# Shaping a minibinder against a viral thioredoxin domain

The target was a thioredoxin domain-containing protein from a viral metagenome.

Target sequence: MTSKQIIASFENRNEFLKLLEANPGLVIVKLGATWCNPCKAIAPVVHAFFASSPQNVICADIDVDESFDLYAVLKQKKMVNGIPVILLFKKGNVSFIPNDSVTGSGATELDAFFKRCNVHLKSVNNL

Starting binder: GSERERDKEELYKIYMRKILRELERADPAAHAAVMADLGSAAYRALERYIRRRFREFVKEIGF

Predicted structure:
């Protein structure tokens, strides 16, 4: 059985930017940590969405302890305000500014975010 | 302001955890020795070094 590949870490901010250059549709990044209980609470729903996503959606589930350089830059640029956070980057976006995001562990907000991801994907696929 | 300082404090905690994990991977005996006594001169010297490197990093990225 073949499962969807999930990126577990970015060595530094440049590795992330290189991924954005190669984005085939969407890049979706969950930032969390093993010491973060709300991050663990949303993991099953996030992983279910990642597993069902098409191959032109690149999914990353990263730990801020293991991808510190990227997290620190995003925090400095005010692109994130804590964890858990899920960021969306559309094909063509090669900057640290996400096209969409959701912060926290609220079920309603998370569901709405994933619905917006599907809208963004349709938009990119029509290009 | 106080938001910036809270952000830096959050990042420092993550940075310290990262460095201690890297030390554990690179030299488990040294890691064990410093973690056995967090009041020791060895741990305090390590913490001072790490805090200095962290301040350099946040300056570099524009905090």
């Amino acid at each position: 059985m073949t499962s969807k590949q999930i990126i577990a870490s970015f060595e530094n901010r440049n590795e992330f930017l290189k991924l954005l250059e190669a984005n085939p549709g969407l890049v979706i990044v969950k930032l969390g940590a093993t010491w973060c209980n709300p991050c663990k609470a949303i993991a099953p729903v996030v992983h279910a969405f990642f597993a069902s996503s098409p191959q032109n959606v690149i999914c990353a589930d990263i730990d801020v302890d293991e991808s510190f350089d990227l997290y620190a830059v995003l925090k400095q640029k005010k692109m994130v305000n804590g964890i858990p956070v899920i960021l969306l980057f559309k094909k063509g976006n090669v900057s640290f500014i996400p096209n969409d995001s959701v912060t926290g562990s609220g079920a309603t907000e998370l569901d709405a975010f994933f619905k917006r991801c599907n809208v963004h994907l349709k938009s990119v696929n029509n290009l | 302001g106080s938001e910036r300082e809270r952000d830096k404090e959050e990042l420092y905690k993550i940075y310290m955890r990262k460095i201690l994990r890297e030390l554990e991977r690179a030299d488990p005996a040294a890691h064990a020795a410093v973690m056995a006594d967090l009041g020791s001169a060895a741990y305090r010297a390590l913490e001072r070094y790490i805090r200095r490197r962290f301040r350099e990093f946040v300056k570099e990225i524009g905090f």

Every structure and effect on binding described here was computed, not measured.

## Around target W35, D65 and Q76

The first trial paired R17F with F63N. Binder R17 had rested against target W35 and formed a salt bridge with target D65, while binder F63 had leaned on target Q76. The result was a large loss of predicted affinity. F17 still touched target W35, but the salt bridge was gone, N63 had no lasting partner, and binder G62 lost its backbone hydrogen bond to target Q76. A new salt bridge from binder E3 to target K78 apparently could not compensate.

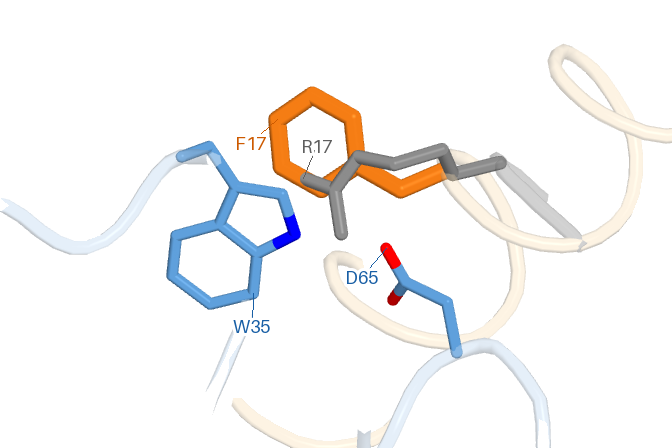
R17F beside target W35 and D65, with the old side chain gray, the new one orange and target residues blue. Throughout, dashed lines are the polar contacts of just the one model drawn; some don't hold up in repeat predictions, and the text doesn't count them.

Trial 2 combined R17Y, K18R, R21Y and G62S. The original residues had met the target at W35 and D65, F68, E66 and Q76, respectively. These substitutions severely compromised predicted affinity. The binder could no longer be placed reliably, perhaps because neutral tyrosines cannot replace arginines in salt bridges.

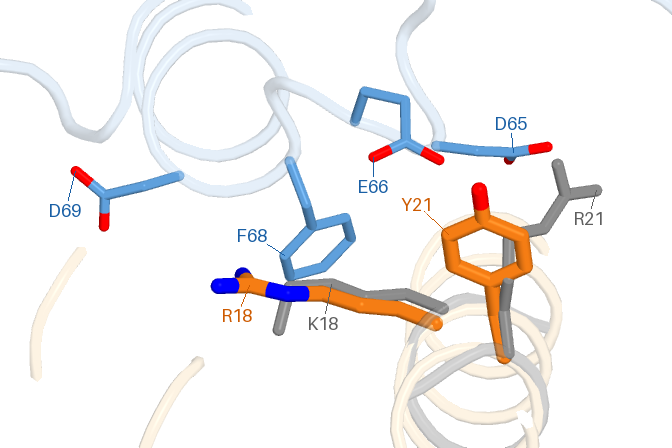
R21Y and K18R, laid onto the earlier pose, near target D65, E66 and F68.

Trial 3 made F63N alone, replacing the ring beside target Q76. Relative to the incumbent, still the starting design, this was predicted to be highly detrimental to binding. No dependable arrangement emerged, suggesting that the terminal ring supplied packing that a small polar amide could not.

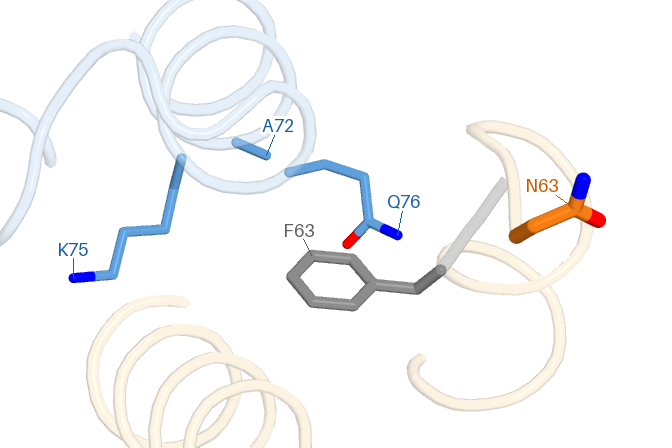
F63N near target A72, K75 and Q76.

## The target helix from F68 to K75

Trial 4 brought E10Q, I14H, R17H and F57Y. Binder E10 had bonded to target Y71 and K75, and I14 had nestled among target W35, V64, D65, F68 and Y71. R17 had paired with target D65, and F57 had covered target F68 and A72. The modelled interface bound far worse. Its geometry was uncertain, but a polar ring in a largely hydrophobic site and the removal of charged partners were both plausible causes.

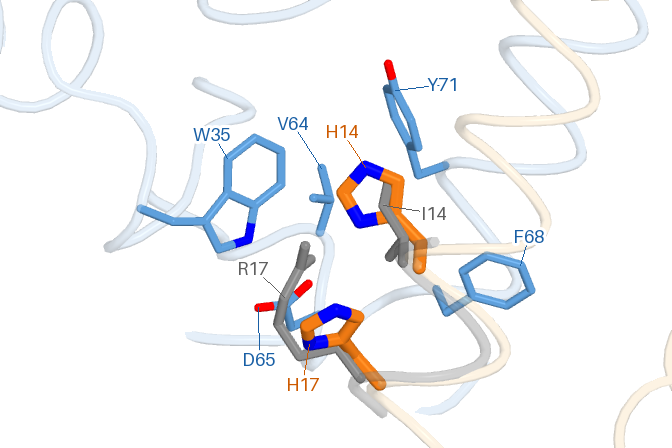
I14H and R17H, laid onto the earlier pose, among target W35, V64, D65, F68 and Y71.

Trial 5 made E3R, K18R, R21G and F57Y. Binder E3 had grazed target K78 and N81, K18 and F57 had shared target F68, and R21 had paired with target E66. The variant was expected to bind about as tightly as the incumbent, which stayed. R3 and R18 hydrogen-bonded to the target backbone at V80 and D65, and Y57 to target D69. However, R3 sat near the like charge of target K78, and binder positions 21 and 25 both lost target E66. Gains and losses may have cancelled.

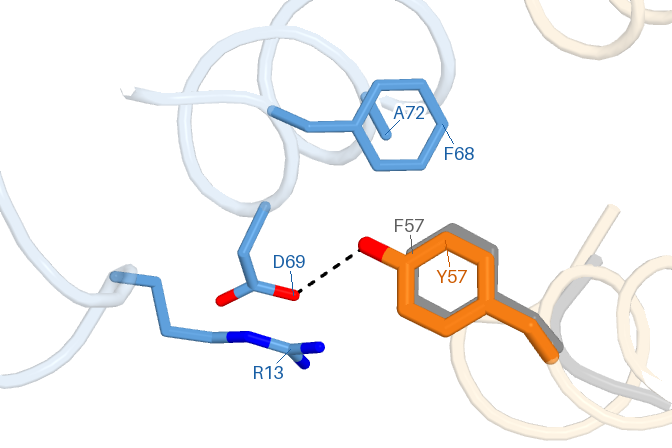
F57Y near target F68, D69 and A72.

Trial 6 introduced D7E, R21E, F57W and V58L. Binder D7 had paired with target K75, R21 with target E66, and F57 had lain against target F68 and A72, while V58 had no regular contact. This variant was predicted to bind far worse. It gave no trustworthy complex, though placing a glutamate opposite target E66 probably turned attraction into repulsion.

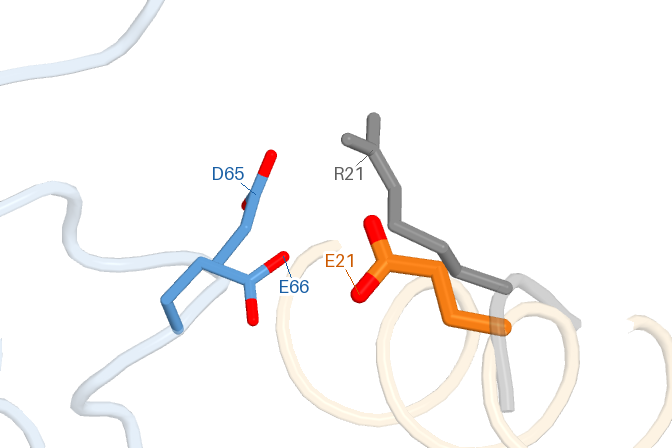
R21E, laid onto the earlier pose, near target D65 and E66.

Trial 7 combined E10D, K18N, R21H and F57W, at positions that had touched the target's Y71 and K75, F68, E66, and F68 and A72, respectively. Predicted affinity fell steeply, and the binder's placement became uncertain. Shorter side chains may have missed their partners, or tryptophan may have crowded the target helix.

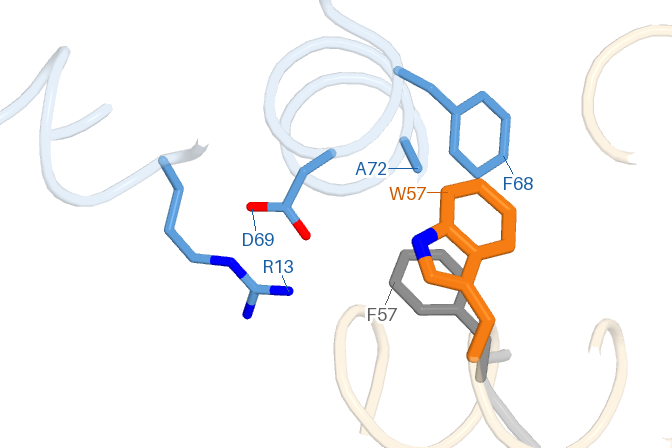
F57W, laid onto the earlier pose, near target F68, D69 and A72.

Trial 8 changed one face of the binder's first helix with D7W, E10D, I14Y and R17K. Both acids had paired with target K75, while I14 and R17 had shared target W35 and D65. The substitutions badly compromised computed affinity. There was no reliable structure to inspect, but tryptophan removed a charge, and tyrosine may have been too bulky for the isoleucine's site.

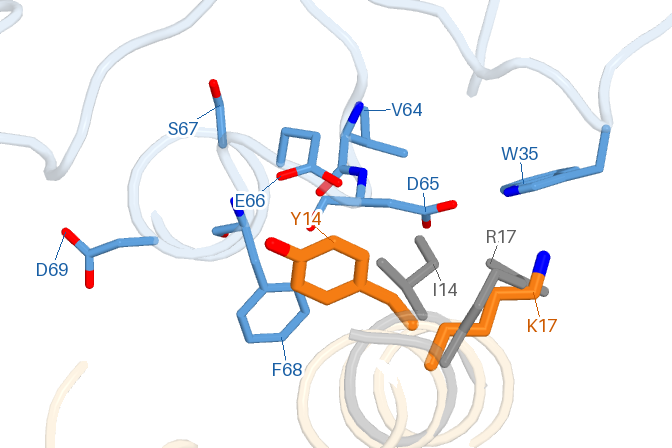
I14Y and R17K, laid onto the earlier pose, near target W35, V64, D65 and F68.

Trial 9 made E3Y, E10N, L11V and F57Q. Binder E3 had only brushed the target, E10 had engaged target Y71 and K75, and L11 had packed against both of those and, like F57, against target F68 and A72. The set was predicted to be strongly detrimental to binding. No convincing placement remained, plausibly because hydrophobic surface and a salt bridge were removed together.

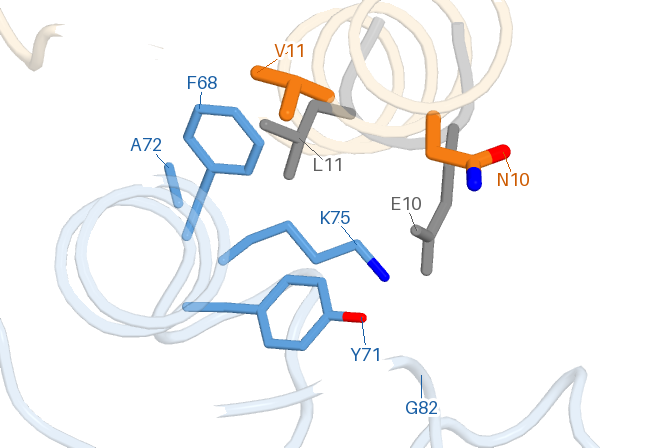
L11V and E10N, laid onto the earlier pose, near target F68, Y71, A72 and K75.

Trial 10 paired E10T, at the partner of target Y71 and K75, with F54R, at a ring that had just reached target F68. The modelled interface bound far worse, with no settled geometry. Threonine lacks glutamate's reach and charge, and arginine may have disturbed the binder's own packing.

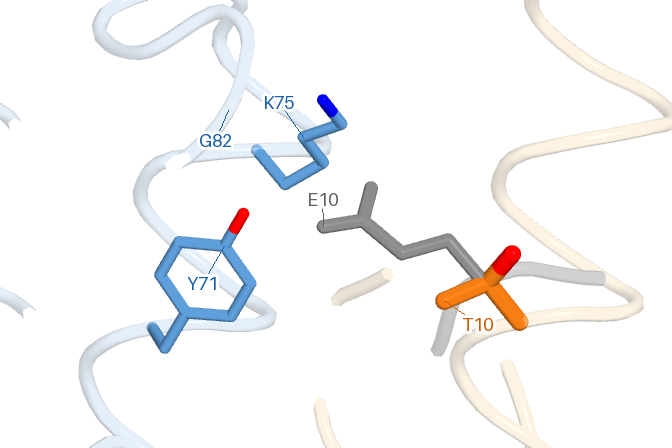
E10T, laid onto the earlier pose, near target Y71, K75 and G82.

Trial 11 made F57Y alone, at the ring lying on target F68 and A72. Following this substitution, the binder was predicted to bind more tightly, and it became the incumbent. Y57 kept that packing and added a hydrogen bond to target D69. Since tyrosine differs only by a hydroxyl, that bond was the likely reason.

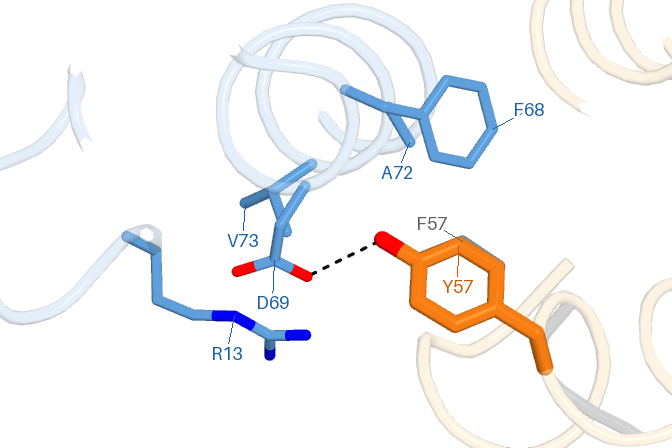
F57Y among target F68, D69, A72 and V73.

## Target E66, F68 and their surroundings

Trial 12 added R25V and F54I to the design now carrying Y57. Binder R25 had paired with target E66, and F54 had skimmed target F68. The variant was predicted to bind far worse. I54 packed against target F68, but the salt bridge vanished, binder K18 left target F68, and binder L11 left target K75. The lost charge, altered helix packing or both could have been responsible.

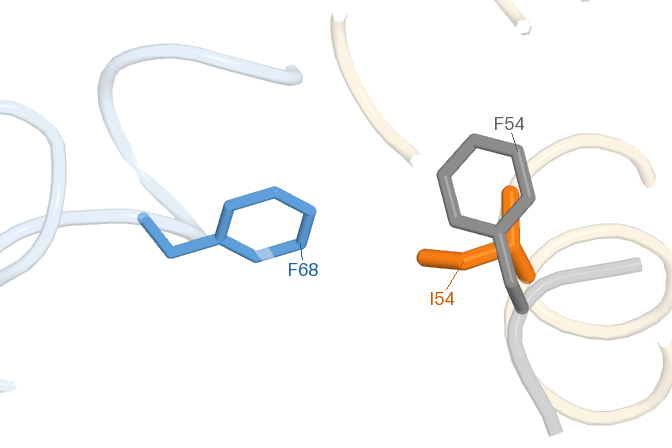
F54I beside target F68.

Trial 13 combined E3L, Y15R, R17F and I61K. Binder E3 had grazed target K78, Y15 had touched target F68, R17 target W35 and D65, and I61 target A72 and Q76. A large loss of predicted affinity followed. The binder shifted, with R15 reaching target E66 and the other new residues making no lasting contact. Putting charges at packing positions probably helped to unseat it.

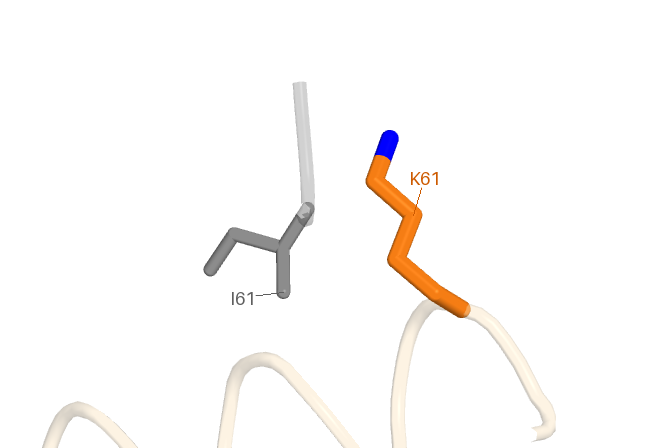
I61K, with the old binder laid onto the new pose and no target residue close enough to draw.

Trial 14 made E10D and Y57F, at residues that had hydrogen-bonded to target Y71 and D69, respectively. The pair compromised predicted affinity. D10 kept the salt bridge to target K75, but both hydrogen bonds disappeared. Undoing trial 11 could itself explain a decline, so the cost of the shorter acid remained unclear.

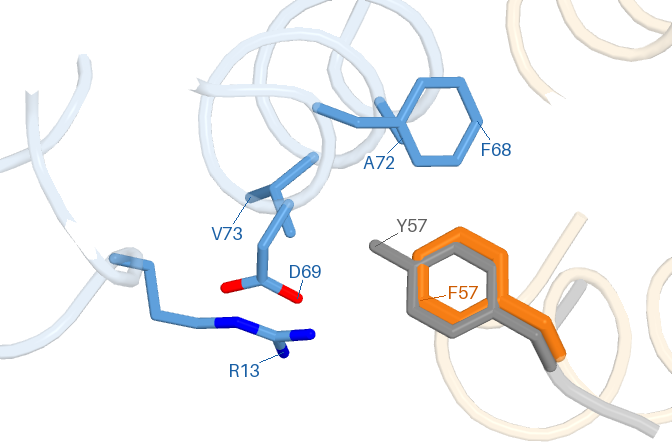
Y57F near target F68, D69 and A72.

Trial 15 paired Y15H, at a ring against target F68, with E22Q, at a position without a regular target partner. This was predicted to be detrimental to binding. H15 still touched target F68, but binder K18 no longer did. A smaller, more polar ring may have covered that hydrophobic surface less well.

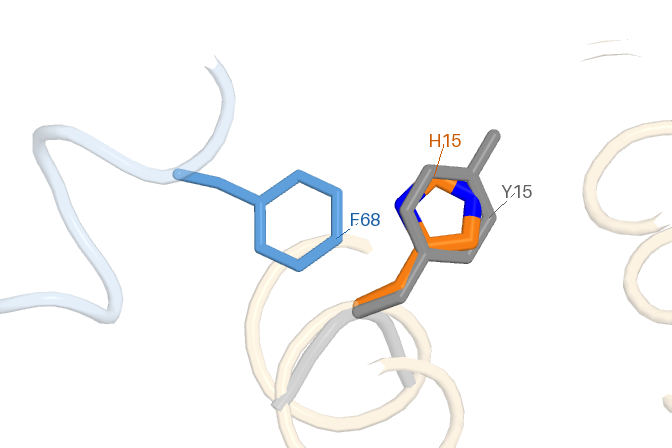
Y15H beside target F68.

Trial 16 brought M16F, V34L, A36S and Y57F. Of the old residues, only Y57 had consistently touched the target, at F68, D69 and A72. The modelled interface bound worse. The hydrogen bond to target D69 was lost again, a likely contributor, and binder R17 stopped packing against target D65.

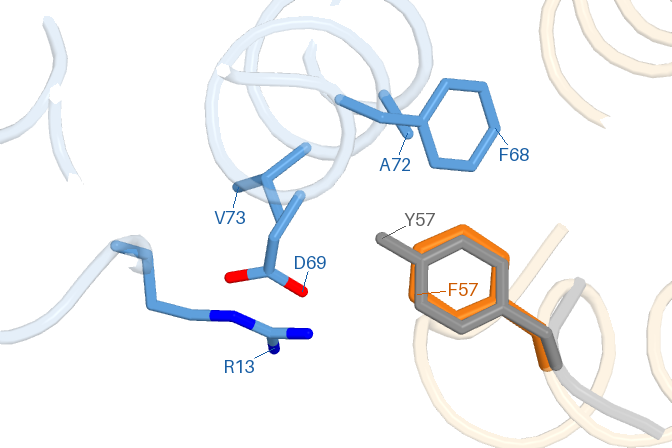
Y57F among target F68, D69, A72 and V73.

Trial 17 made G1P, Y15F, V58L and G62D. Binder Y15 had rested on target F68, G62 had made a backbone hydrogen bond to target Q76, and the others had no lasting contacts. This binder was expected to bind more tightly, and all its substitutions passed into the incumbent. F15 and D62 preserved the old contacts, binder F63 gained target K75, and binder I14 lost target W35. The tail may have been better seated, but the contacts did not clearly explain the gain, and no substitution could be singled out.

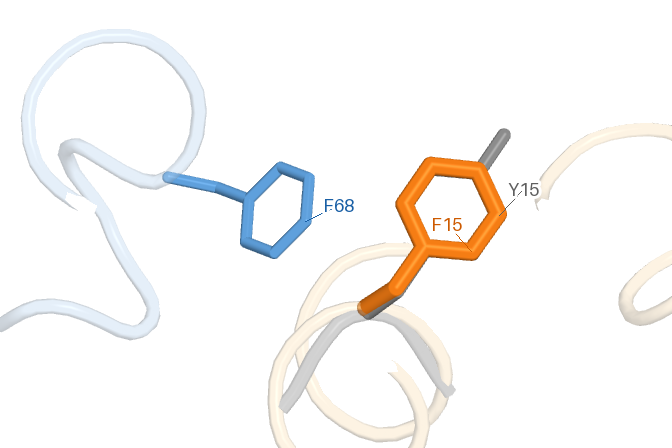
Y15F beside target F68.

Trial 18 paired K13P with K18F. Binder K13 had no regular target contact, while K18 had leaned on target F68. The variant was predicted to bind better and became the incumbent. F18 spread across target D65, E66 and F68. Binder I14 regained target W35 and binder E3 formed a salt bridge with target K78, although binder L11 left target A72. The ring's broader packing was a plausible cause, but proline can bend a helix, and its effect was not tested separately.

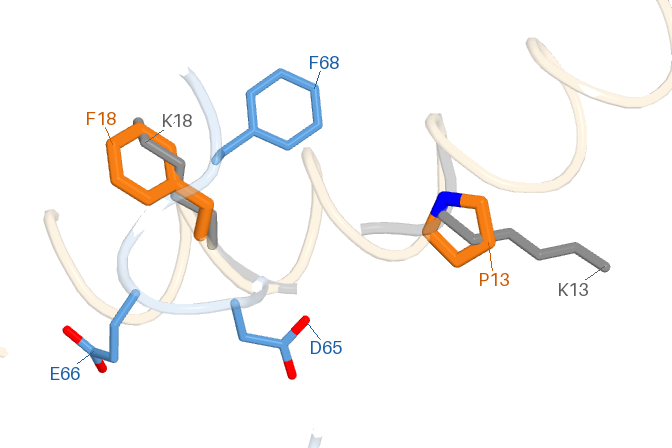
K18F and K13P, shown with target D65, E66 and F68.

## The interface as a whole

The best design came from trial 18 and was predicted to bind far better than the start, with a confidently modelled interface. It carried G1P, K13P, Y15F, K18F, F57Y, V58L and G62D.

Final binder: PSERERDKEELYPIFMRFILRELERADPAAHAAVMADLGSAAYRALERYIRRRFREYLKEIDF

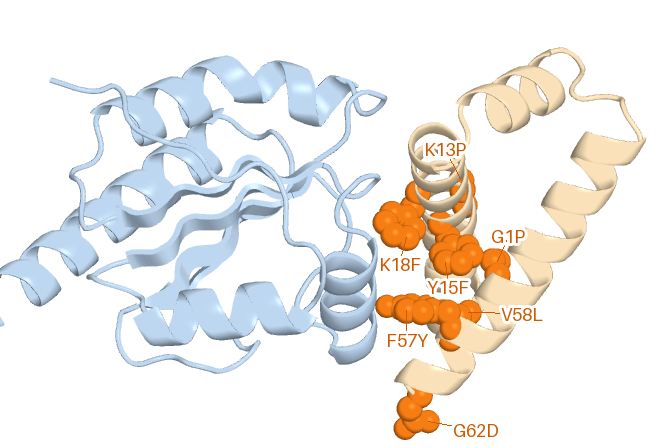
The final complex, with the target pale blue, the binder pale orange and side chains that differ from the start as orange spheres.

So what did this target want? The predictions favored hydrophobic cover around target F68, with aliphatic side chains at binder positions 11 and 14 and aromatic rings at 15, 18 and 57. The clearest evidence came from single substitutions: tyrosine at binder position 57, which reached target D69, and phenylalanine over asparagine at 63, which packed alongside binder I61 against target Q76.

Around that center, they favored complementary charges. Binder D7 and E10 faced target K75, with the glutamate also reaching target Y71, while binder R17, R21 and R25 faced the target's acidic D63, D65 and E66.

The predictions argued against removing or reversing those charges, putting polar or charged groups at binder positions 14, 15 and 61, replacing binder F54, and using tryptophan at 57. Those warnings came from combined substitutions, so each was less certain on its own.